# Designing a minibinder against a bacterial transcriptional regulator

An arginine on a helix near the C-terminus of the target, a bacterial transcriptional regulator, stands out in this site. In the starting complex it plays a double role, offering its charge to an aspartate of the 94-residue minibinder and its long side chain to the binder's hydrophobic residues. All structures and binding effects described here are computed predictions, and none has been measured.

Target sequence: MEDSLKSAIEIVTAQAKTRAMTEAEIVSMIQSVSGGISFVMSSQGEPDAQEAAVIMNPKDSVKDRSVTCLECGKVFKVLTKKHLVAHNLTPEEYRAKYGFKKGAPLVAKSLQRERRKKMEEMRLWERKKSFKS

Starting binder sequence: GREAERARLFRELLAELRRAGREASEEVRRKRFSREELERLKEELLNAFMRMWPEYYKEVGDEKGPKADAEFNAMMDVADNAVDAMEDYYDAND

A model of the two together, with the target as the first chain:
């Protein structure tokens, strides 16, 4: 069970790397990556300036083509920890502060739909590949 | 039980996805990418993440509803964080 899942992950990762190899050297560069990521995350933490309060219903901040940060009013397609760290918030702390459900997407609704559609297409693709083997 | 096993398997999946995302973003730190190469790497990473979703559901059952939605969103959060790191490294190298 666990071994089967790990094997499937390795196979999918190898297939992604193989496709990238047909796109030149990118796969070999990924395979040669080793160490040095660990402290990029320490570059966070801009000073918390006095922010203009964003007055809107939190559920309205996630729109079809955008997400508005309720801390500062900046607009994104995806609201991630990269931005929220400037407000000293994790995404889950942001969700809790503004009444979002745990794990609620902080992603423009159109992008959410596109991701779901692509996932379903990939699900059908994996079935066809399985039948060929 | 079953719910605890599913949660354990999902946490394990997320750990592997975080590792893959770190490896991909580190490559952008080590080497110069063109904008086109970067966009392709981002797309390939996202596609790889989405291809793992059906495999996960083979292990735990294909369920719909709030739990499945939350798991999918958590997986995509990991992918989005990796993409952000790629952009940060790209900007630093530019």
């Amino acid at each position: 069970m666990e071994d089967s899942l790990k094997s499937a992950i390795e196979i999918v990762t190898a297939q992604a790397k193989t496709r990238a190899m047909t796109e030149a050297e990118i796969v070999s560069m990924i395979q040669s990556v080793s160490g040095g990521i660990s402290f990029v995350m320490s570059s966070q933490g801009e000073p918390d300036a006095q922010e203009a309060a964003v007055i809107m219903n939190p559920k309205d901040s996630v729109k079809d083509r955008s997400v508005t940060c309720l801390e500062c009013g900046k607009v994104f397609k995806v609201l991630t920890k990269k931005h929220l760290v400037a407000h000293n918030l994790t995404p889950e702390e942001y969700r809790a502060k503004y009444g979002f459900k745990k794990g609620a997407p902080l992603v423009a609704k159109s992008l959410q739909r596109e991701r779901r559609k692509k996932m379903e297409e990939m699900r059908l693709w994996e079935r066809k590949k399985s039948f060929k083997s | 039980g079953r719910e605890a096993e599913r949660a354990r398997l999902f946490r394990e999946l997320l750990a592997e996805l975080r590792r893959a995302g770190r490896e991909a973003s580190e490559e952008v730190r080590r080497k110069r990418f063109s904008r086109e190469e970067l966009e392709r790497l981002k797309e390939e990473l996202l596609n790889a993440f989405m291809r793992m979703w059906p495999e996960y559901y083979k292990e735990v059952g294909d369920e719909k509803g709030p739990k499945a939605d939350a798991e999918f969103n958590a997986m995509m959060d990991v992918a989005d964080n990796a993409v952000d790191a790629m952009e940060d490294y790209y900007d630093a190298n530019d």

That arginine is the target's Arg115, initially met by the binder's Met50, Phe72, Met76 and Asp80. Binder helix 2 lies along target Lys118, Met119, Met122 and Arg123, while helix 3 reaches from target Arg116 across to Arg95, Thr80 and Lys82. Each round edits the template, meaning the best design so far, and is compared with it.

## Round 1: R40E and E59K

The predicted binding call for R40E with E59K is no change. Both lie in binder helix 2, where position 40 makes no lasting target contact with either side chain. Glu59 rests against target Met1, whereas Lys59 forms a salt bridge with target Glu2. The binder shifts, easing a like-charge approach to target Glu126 but losing packing against target Met122 and Ile9, so the effects may cancel. The starting design remains the template.

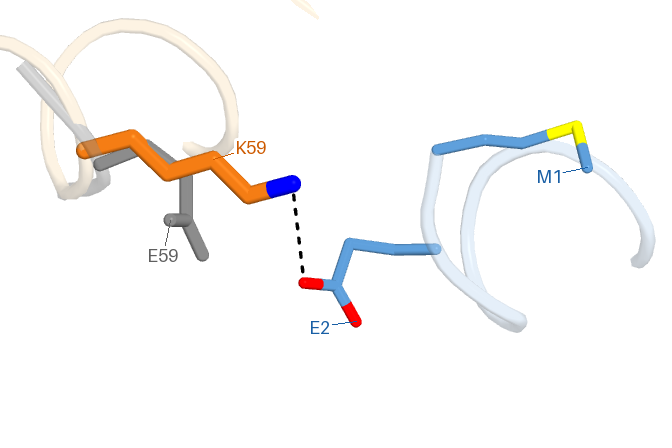
E59K beside target Met1 and Glu2, with the old binder laid onto the new pose, the old side chain gray, the new one orange and target residues blue. Throughout, dashed lines are the polar contacts of just the one model drawn; the text counts only contacts that most of the models share.

## Round 2: L41F and D77E

Against the target, the L41F/D77E variant is predicted to perform better than the template. In binder helix 3, Glu77 keeps the salt bridge that aspartate makes with target Arg95, and its longer side chain also meets target Pro91. Position 41 in helix 2 has no steady contact before or after. Glutamate's reach is a plausible explanation, though neither edit is tested alone. Both are carried forward.

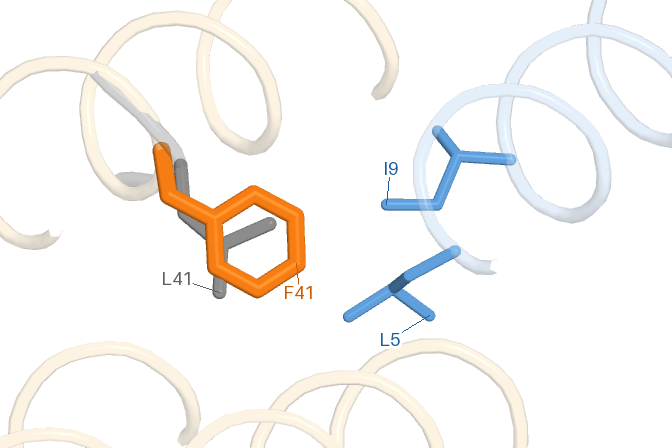
L41F near target Leu5 and Ile9, with the old binder overlaid on the new pose.

## Round 3: P54L, Y57L and A70L

In the model, the P54L/Y57L/A70L variant seems to bind far more strongly than the template. Binder Pro54 lies against target Arg123 and Glu126, while Leu54 nestles among target Met119, Met122 and Arg123. Leucine suits this methionine patch, and replacing proline may also steady helix 2. Binder position 57 has no lasting contact either way, and Leu70 in helix 3 grazes target Lys102 where alanine has no partner. With a different pose and three edits at once, credit cannot be assigned. All three enter the template.

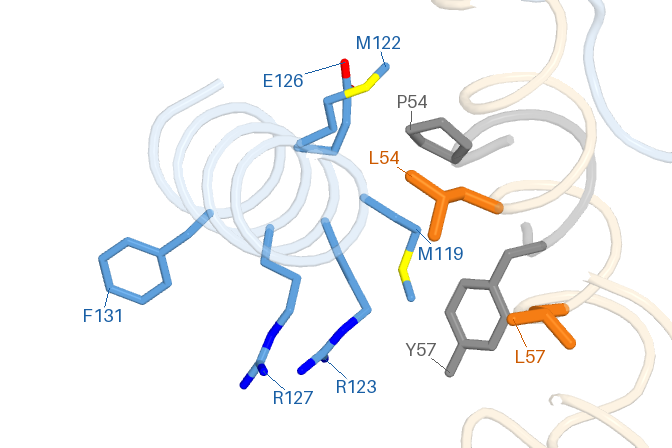
P54L and Y57L with target residues including Met119, Met122, Arg123 and Glu126.

## Round 4: F41A

Under F41A, the interface is expected to become stronger. In the template's current pose, Phe41 on binder helix 2 leans on target Leu5 and Ala8. Alanine gives up those contacts, and the shifted binder loses others, including one with target Ile9. Removing the ring might let the binder settle better, but the contacts do not explain the gain. Ala41 is kept.

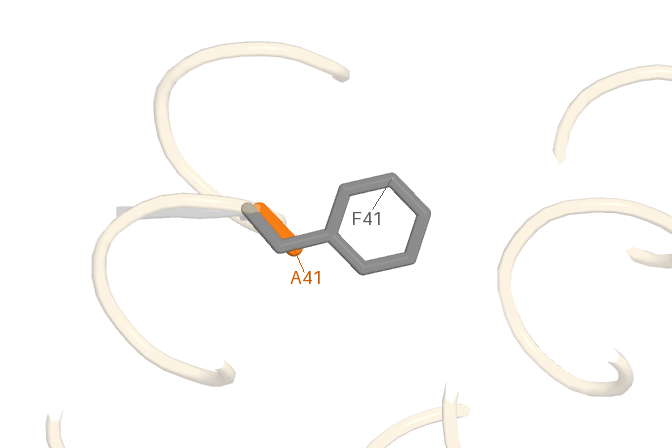
F41A with the old binder overlaid on the new pose and no target residue close enough to draw.

## Round 5: W53L

The computed binding call for W53L is no change. Tryptophan and leucine at this helix 2 position both touch target Met119, suggesting that a smaller hydrophobic side chain suffices. The template retains Trp53.

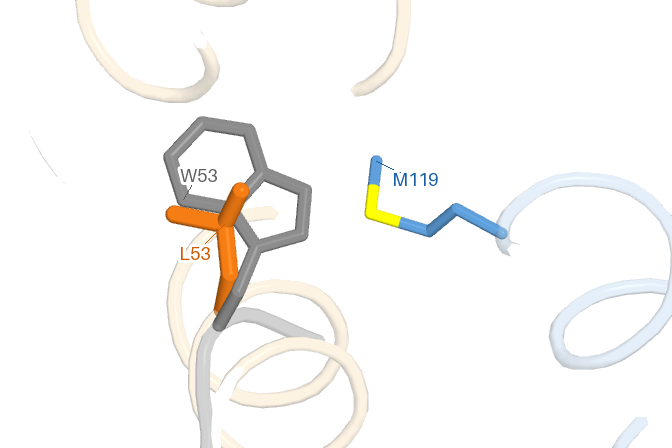
W53L beside target Met119, with the old binder overlaid on the new pose.

## Round 6: S25A

The S25A variant is predicted to perform on par with the template. Neither serine nor alanine at this helix 1 position engages the target, so losing the hydroxyl costs no interface contact. Ser25 stays.

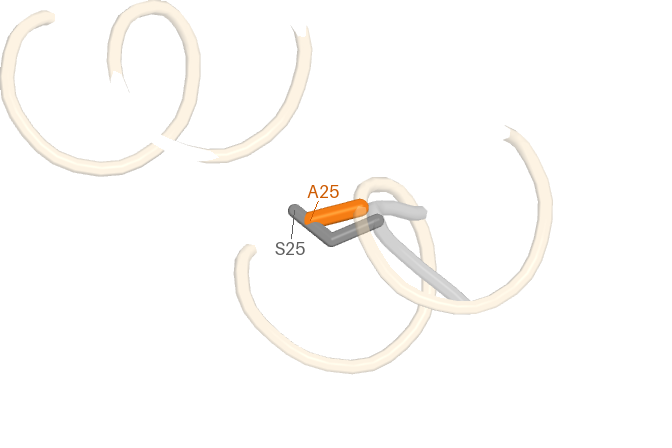
S25A with the old binder overlaid on the new pose and no target residue near enough to show.

## Round 7: L13I, D80E and D84Q

The L13I/D80E/D84Q variant appears, as modelled, to bind far less strongly than the template. In binder helix 3, Glu80 preserves the contact with target Val78 and the salt bridge to Arg115, and also lies against that arginine. Gln84 still touches target Lys82 but loses aspartate's hydrogen bond and packing with target Thr80. Position 13 in helix 1 stays out of contact. The pose changes, so the longer side chains may fit poorly here, although their effects cannot be separated. The edits are dropped.

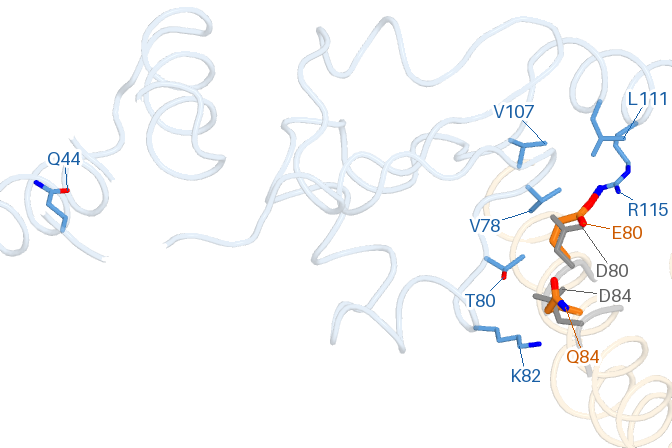
D80E and D84Q among target residues including Val78, Thr80, Lys82 and Arg115.

## Round 8: K67I

Under K67I, the predicted interface becomes neither stronger nor weaker. This helix 3 position has no steady target partner as lysine or isoleucine, which fits the indifference to its charge. The template keeps Lys67.

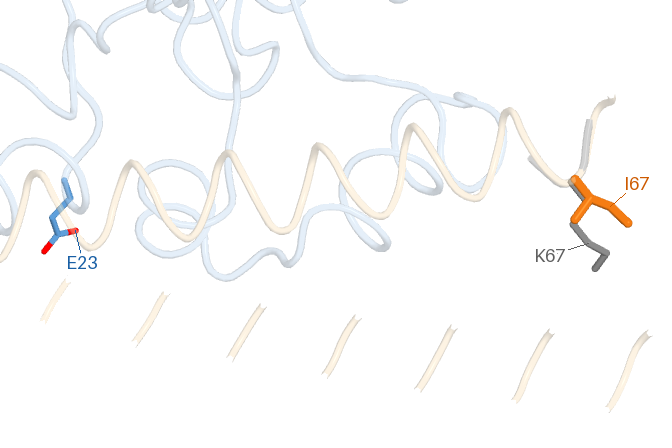
K67I with target Glu23.

## Round 9: E16P, D84Y and E87Q

The predicted binding call for E16P, D84Y and E87Q together is a large loss. Binder Tyr84 spreads over target Gln44, Val78 and Thr80, but lacks aspartate's hydrogen bond to Thr80 and its contact with Lys82. Binder Pro16 gains a contact with target Gln15 yet may distort helix 1, and position 87 remains unengaged. As in round 7, the loss accompanies a missing hydrogen bond to target Thr80, though proline is also a suspect here. None of the edits is kept.

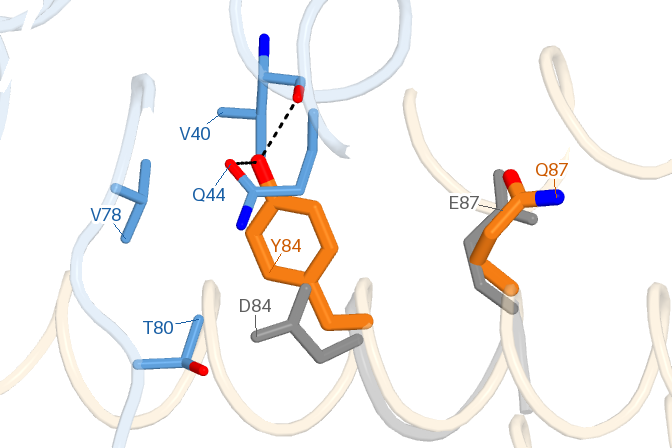
D84Y and E87Q near target Val40, Gln44, Val78 and Thr80, with the old binder overlaid on the new pose.

## Round 10: R11K and E23R

Against the target, the R11K/E23R variant is computed to perform about as well as the template. Neither helix 1 position holds a target contact before or after. As the pose shifts, binder Met50 leaves target Lys118 and binder Phe72 leaves target Arg115, at no evident cost. The template is unchanged.

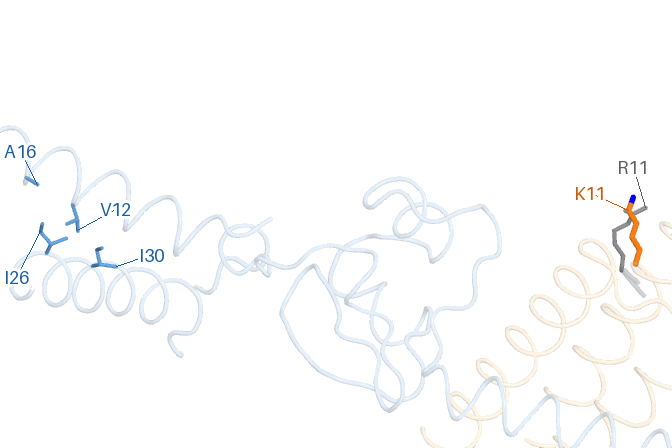
R11K with target Val12, Ala16, Ile26 and Ile30.

## Round 11: E59K and D69E

The prediction suggests that the E59K/D69E variant binds about as strongly as the template. Binder position 59 loses only a faint touch on target Met1. In helix 3, Glu69 maintains aspartate's salt bridge to target Arg116, so either acid appears to serve. Neither edit is adopted.

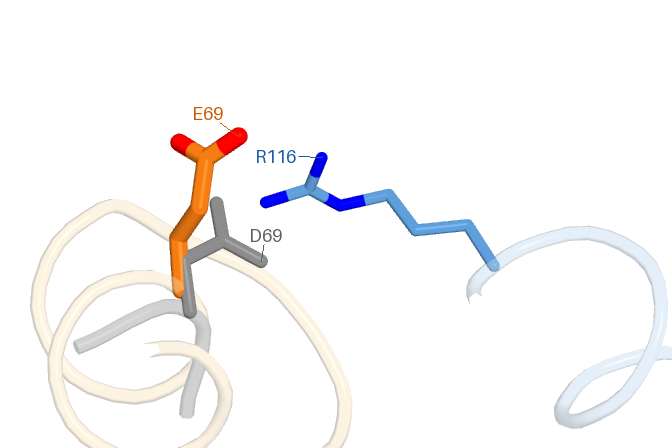
D69E beside target Arg116.

## Round 12: R8F, F10L and L70Y

With R8F, F10L and L70Y, the interface is expected to keep about the same strength. The two helix 1 positions make no steady target contact in either form. Binder Tyr70 lies against target loop residues Lys102 and Gly103, where leucine only brushes Lys102. Elsewhere, binder Asp88 gains packing with target Lys82, while binder Asn73 loses a hydrogen bond to target Arg116, perhaps offsetting the added contact. The template stands.

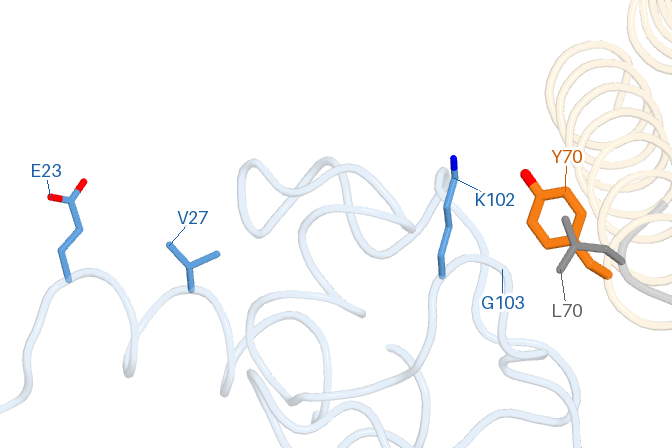
L70Y with target Glu23, Val27, Lys102 and Gly103.

## Round 13: A79Y

The modelled binding call for A79Y is a gain. Ala79 in binder helix 3 has no target partner, and tyrosine only just reaches target Arg115. The pose also shifts: binder Leu46 takes over from Met50 against target Lys118, and binder Leu70 settles onto target Gly103. Since the ring's own contact is so light, the benefit may come partly from this repositioning. Tyr79 joins the template.

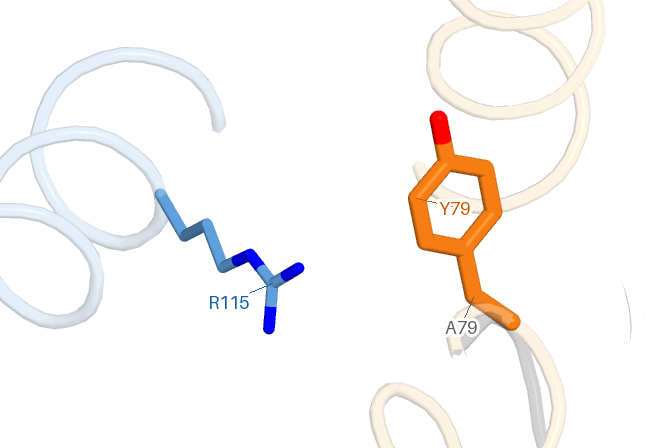
A79Y beside target Arg115.

## Round 14: W53M and D80L

The W53M/D80L variant is predicted to perform worse than the template. Binder Met53 touches target Met119, as tryptophan does. Binder Leu80 keeps the contact with target Val78 and adds Thr80, but cannot form aspartate's salt bridge to Arg115. Extra packing from helix 2 does not make up the difference. Because position 53 tolerates leucine in round 5, the lost charge pair is the likelier cause, though it is not isolated. Both edits are discarded.

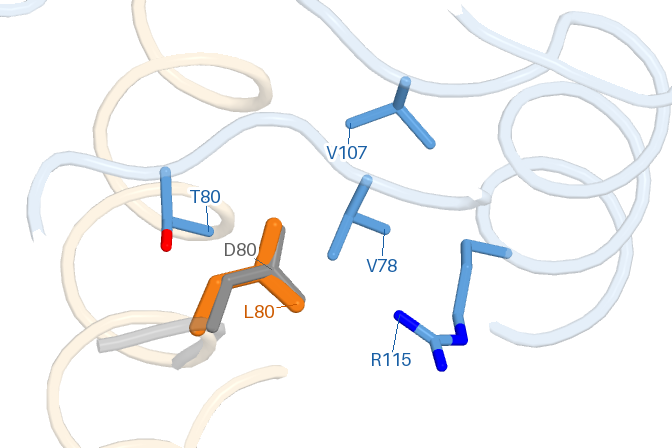
D80L with target Val78, Thr80, Val107 and Arg115.

## Round 15: F72W

In the model, the F72W variant seems to bind about as strongly as the template. Either ring at this helix 3 position sits against target Arg115, Arg116 and Met119, so the larger one finds no new partner. Binder Met50 regains target Lys118 without evident benefit. Phe72 stays.

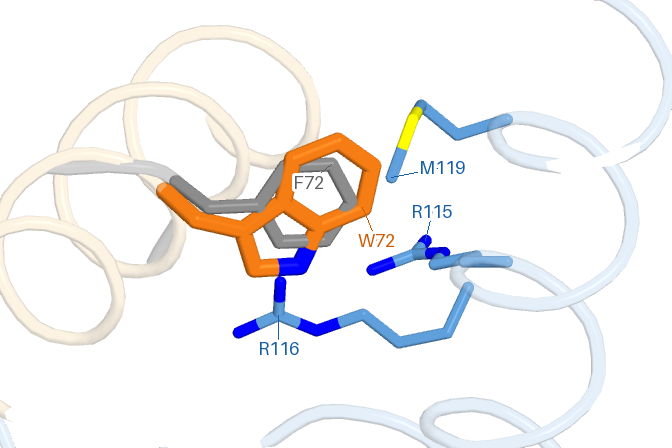
F72W with target Arg115, Arg116 and Met119.

## Round 16: L46Y, N47S and D69A

Under L46Y, N47S and D69A, the interface is predicted to become much weaker. In binder helix 2, Tyr46 keeps leucine's contact with target Lys118 and adds packing against Arg115 and a hydrogen bond to its backbone. The shorter Ser47 loses asparagine's hydrogen bond to target Lys118 and merely skims Met122, while Ala69 in helix 3 forfeits the salt bridge to target Arg116.

Binder Glu43 also loses its salt bridge to target Lys118, and binder Trp53 parts from target Met119. The polar losses probably outweigh what tyrosine adds, but no single edit can be blamed. The template is retained.

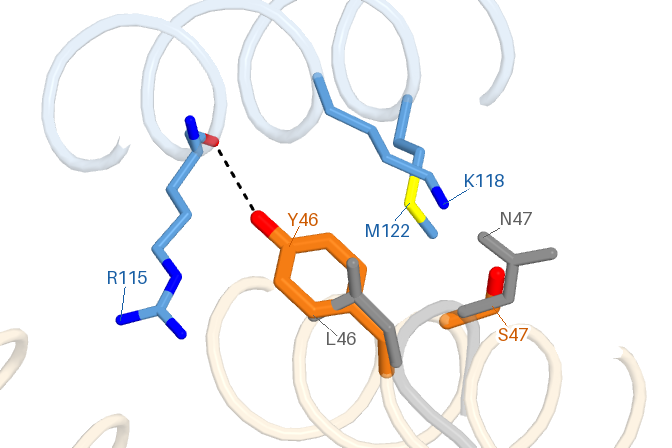
L46Y and N47S with target Arg115, Lys118 and Met122.

## Round 17: F72Y

The computed binding call for F72Y is no change. Binder Tyr72 keeps phenylalanine's contact with target Arg116 but not those with Arg115 and Met119, while binder Met50 regains target Lys118. Together with round 15, this suggests that the position accepts a range of aromatic rings. The template keeps Phe72.

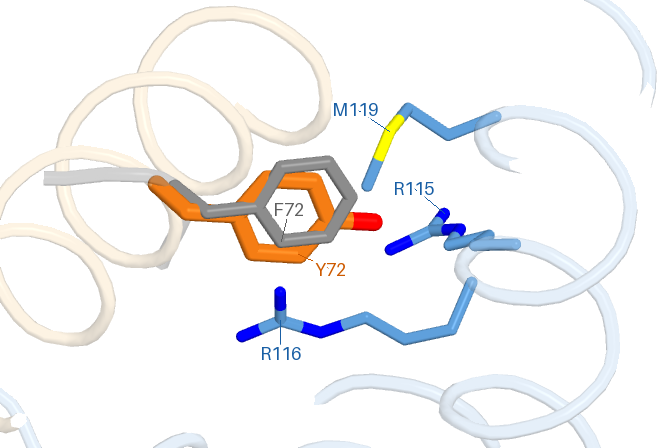
F72Y with target Arg115, Arg116 and Met119.

## Round 18: N73H, Y79E and D80I

Against the target, the N73H/Y79E/D80I variant is expected to perform far worse than the template. All three edits lie in binder helix 3. His73 keeps the contact with target Pro105 and adds a hydrogen bond to target Arg116. Glu79 replaces tyrosine's light touch on target Arg115 with a salt bridge, while Ile80 loses aspartate's bridge to that arginine and stays against target Val78.

Elsewhere the binder gains packing with target Val107, Arg115 and Met122 but leaves Gly103. An acid at binder position 79 may be no substitute for Asp80, and removing Tyr79 may add to the cost. The edits are not carried forward.

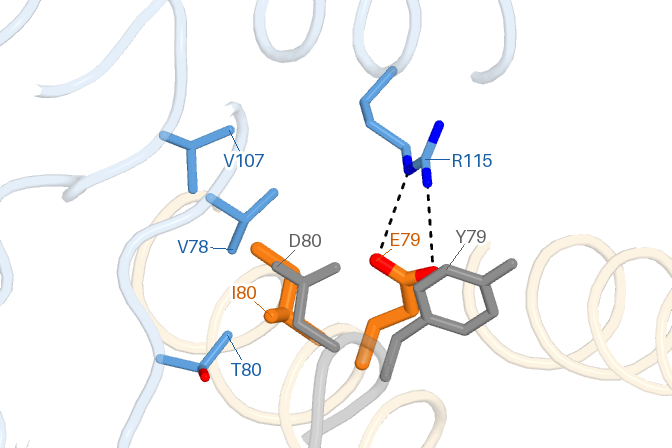
D80I and Y79E with target Val78, Thr80, Val107 and Arg115.

## The resulting design

The best design overall is the template from round 13, predicted to bind far better than the start. It differs from the start by L41A, P54L, Y57L, A70L, D77E and A79Y, and its interface is modelled with confidence.

Final binder sequence: GREAERARLFRELLAELRRAGREASEEVRRKRFSREELERAKEELLNAFMRMWLEYLKEVGDEKGPKADLEFNAMMEVYDNAVDAMEDYYDAND

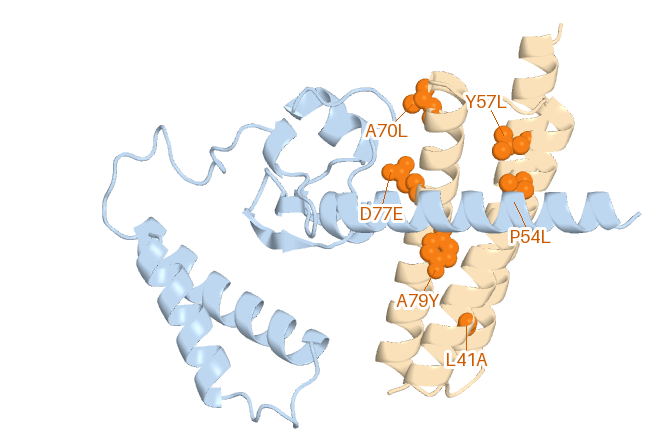
The whole final complex, with the target pale blue, the binder pale orange and side chains that differ from the start as orange spheres.

## What this target wants from a binder

The predictions favor acidic side chains facing the target's basic ones: binder Glu43 with target Lys118, Asp69 with Arg116, Glu77 with Arg95, Asp80 with Arg115 and Asp88 with Lys82. Hydrogen bonds from binder Asn47 to target Lys118 and from binder Asp84 to target Thr80 complete this polar network. Either acid serves at binder position 69, whereas every variant that replaces Asp80 or Asp84 fares worse, always in the company of other edits.

Around target Met119, Met122 and the side chain of Arg115, the predictions favor hydrophobic binder residues: Met50, Trp53, Leu54, Phe72 and Met76. Leucine is tolerated at position 53, as are other aromatics at 72. Single edits support alanine over phenylalanine at binder position 41 and tyrosine over alanine at 79, while Leu54, Leu57, Leu70 and Glu77 are supported only as parts of combinations.

The predictions argue against trading the polar contacts of binder positions 47, 69, 80 and 84 for extra packing, and they suggest caution with proline inside the helices. Variants that edit only positions with no target contact before or after bring no predicted gain.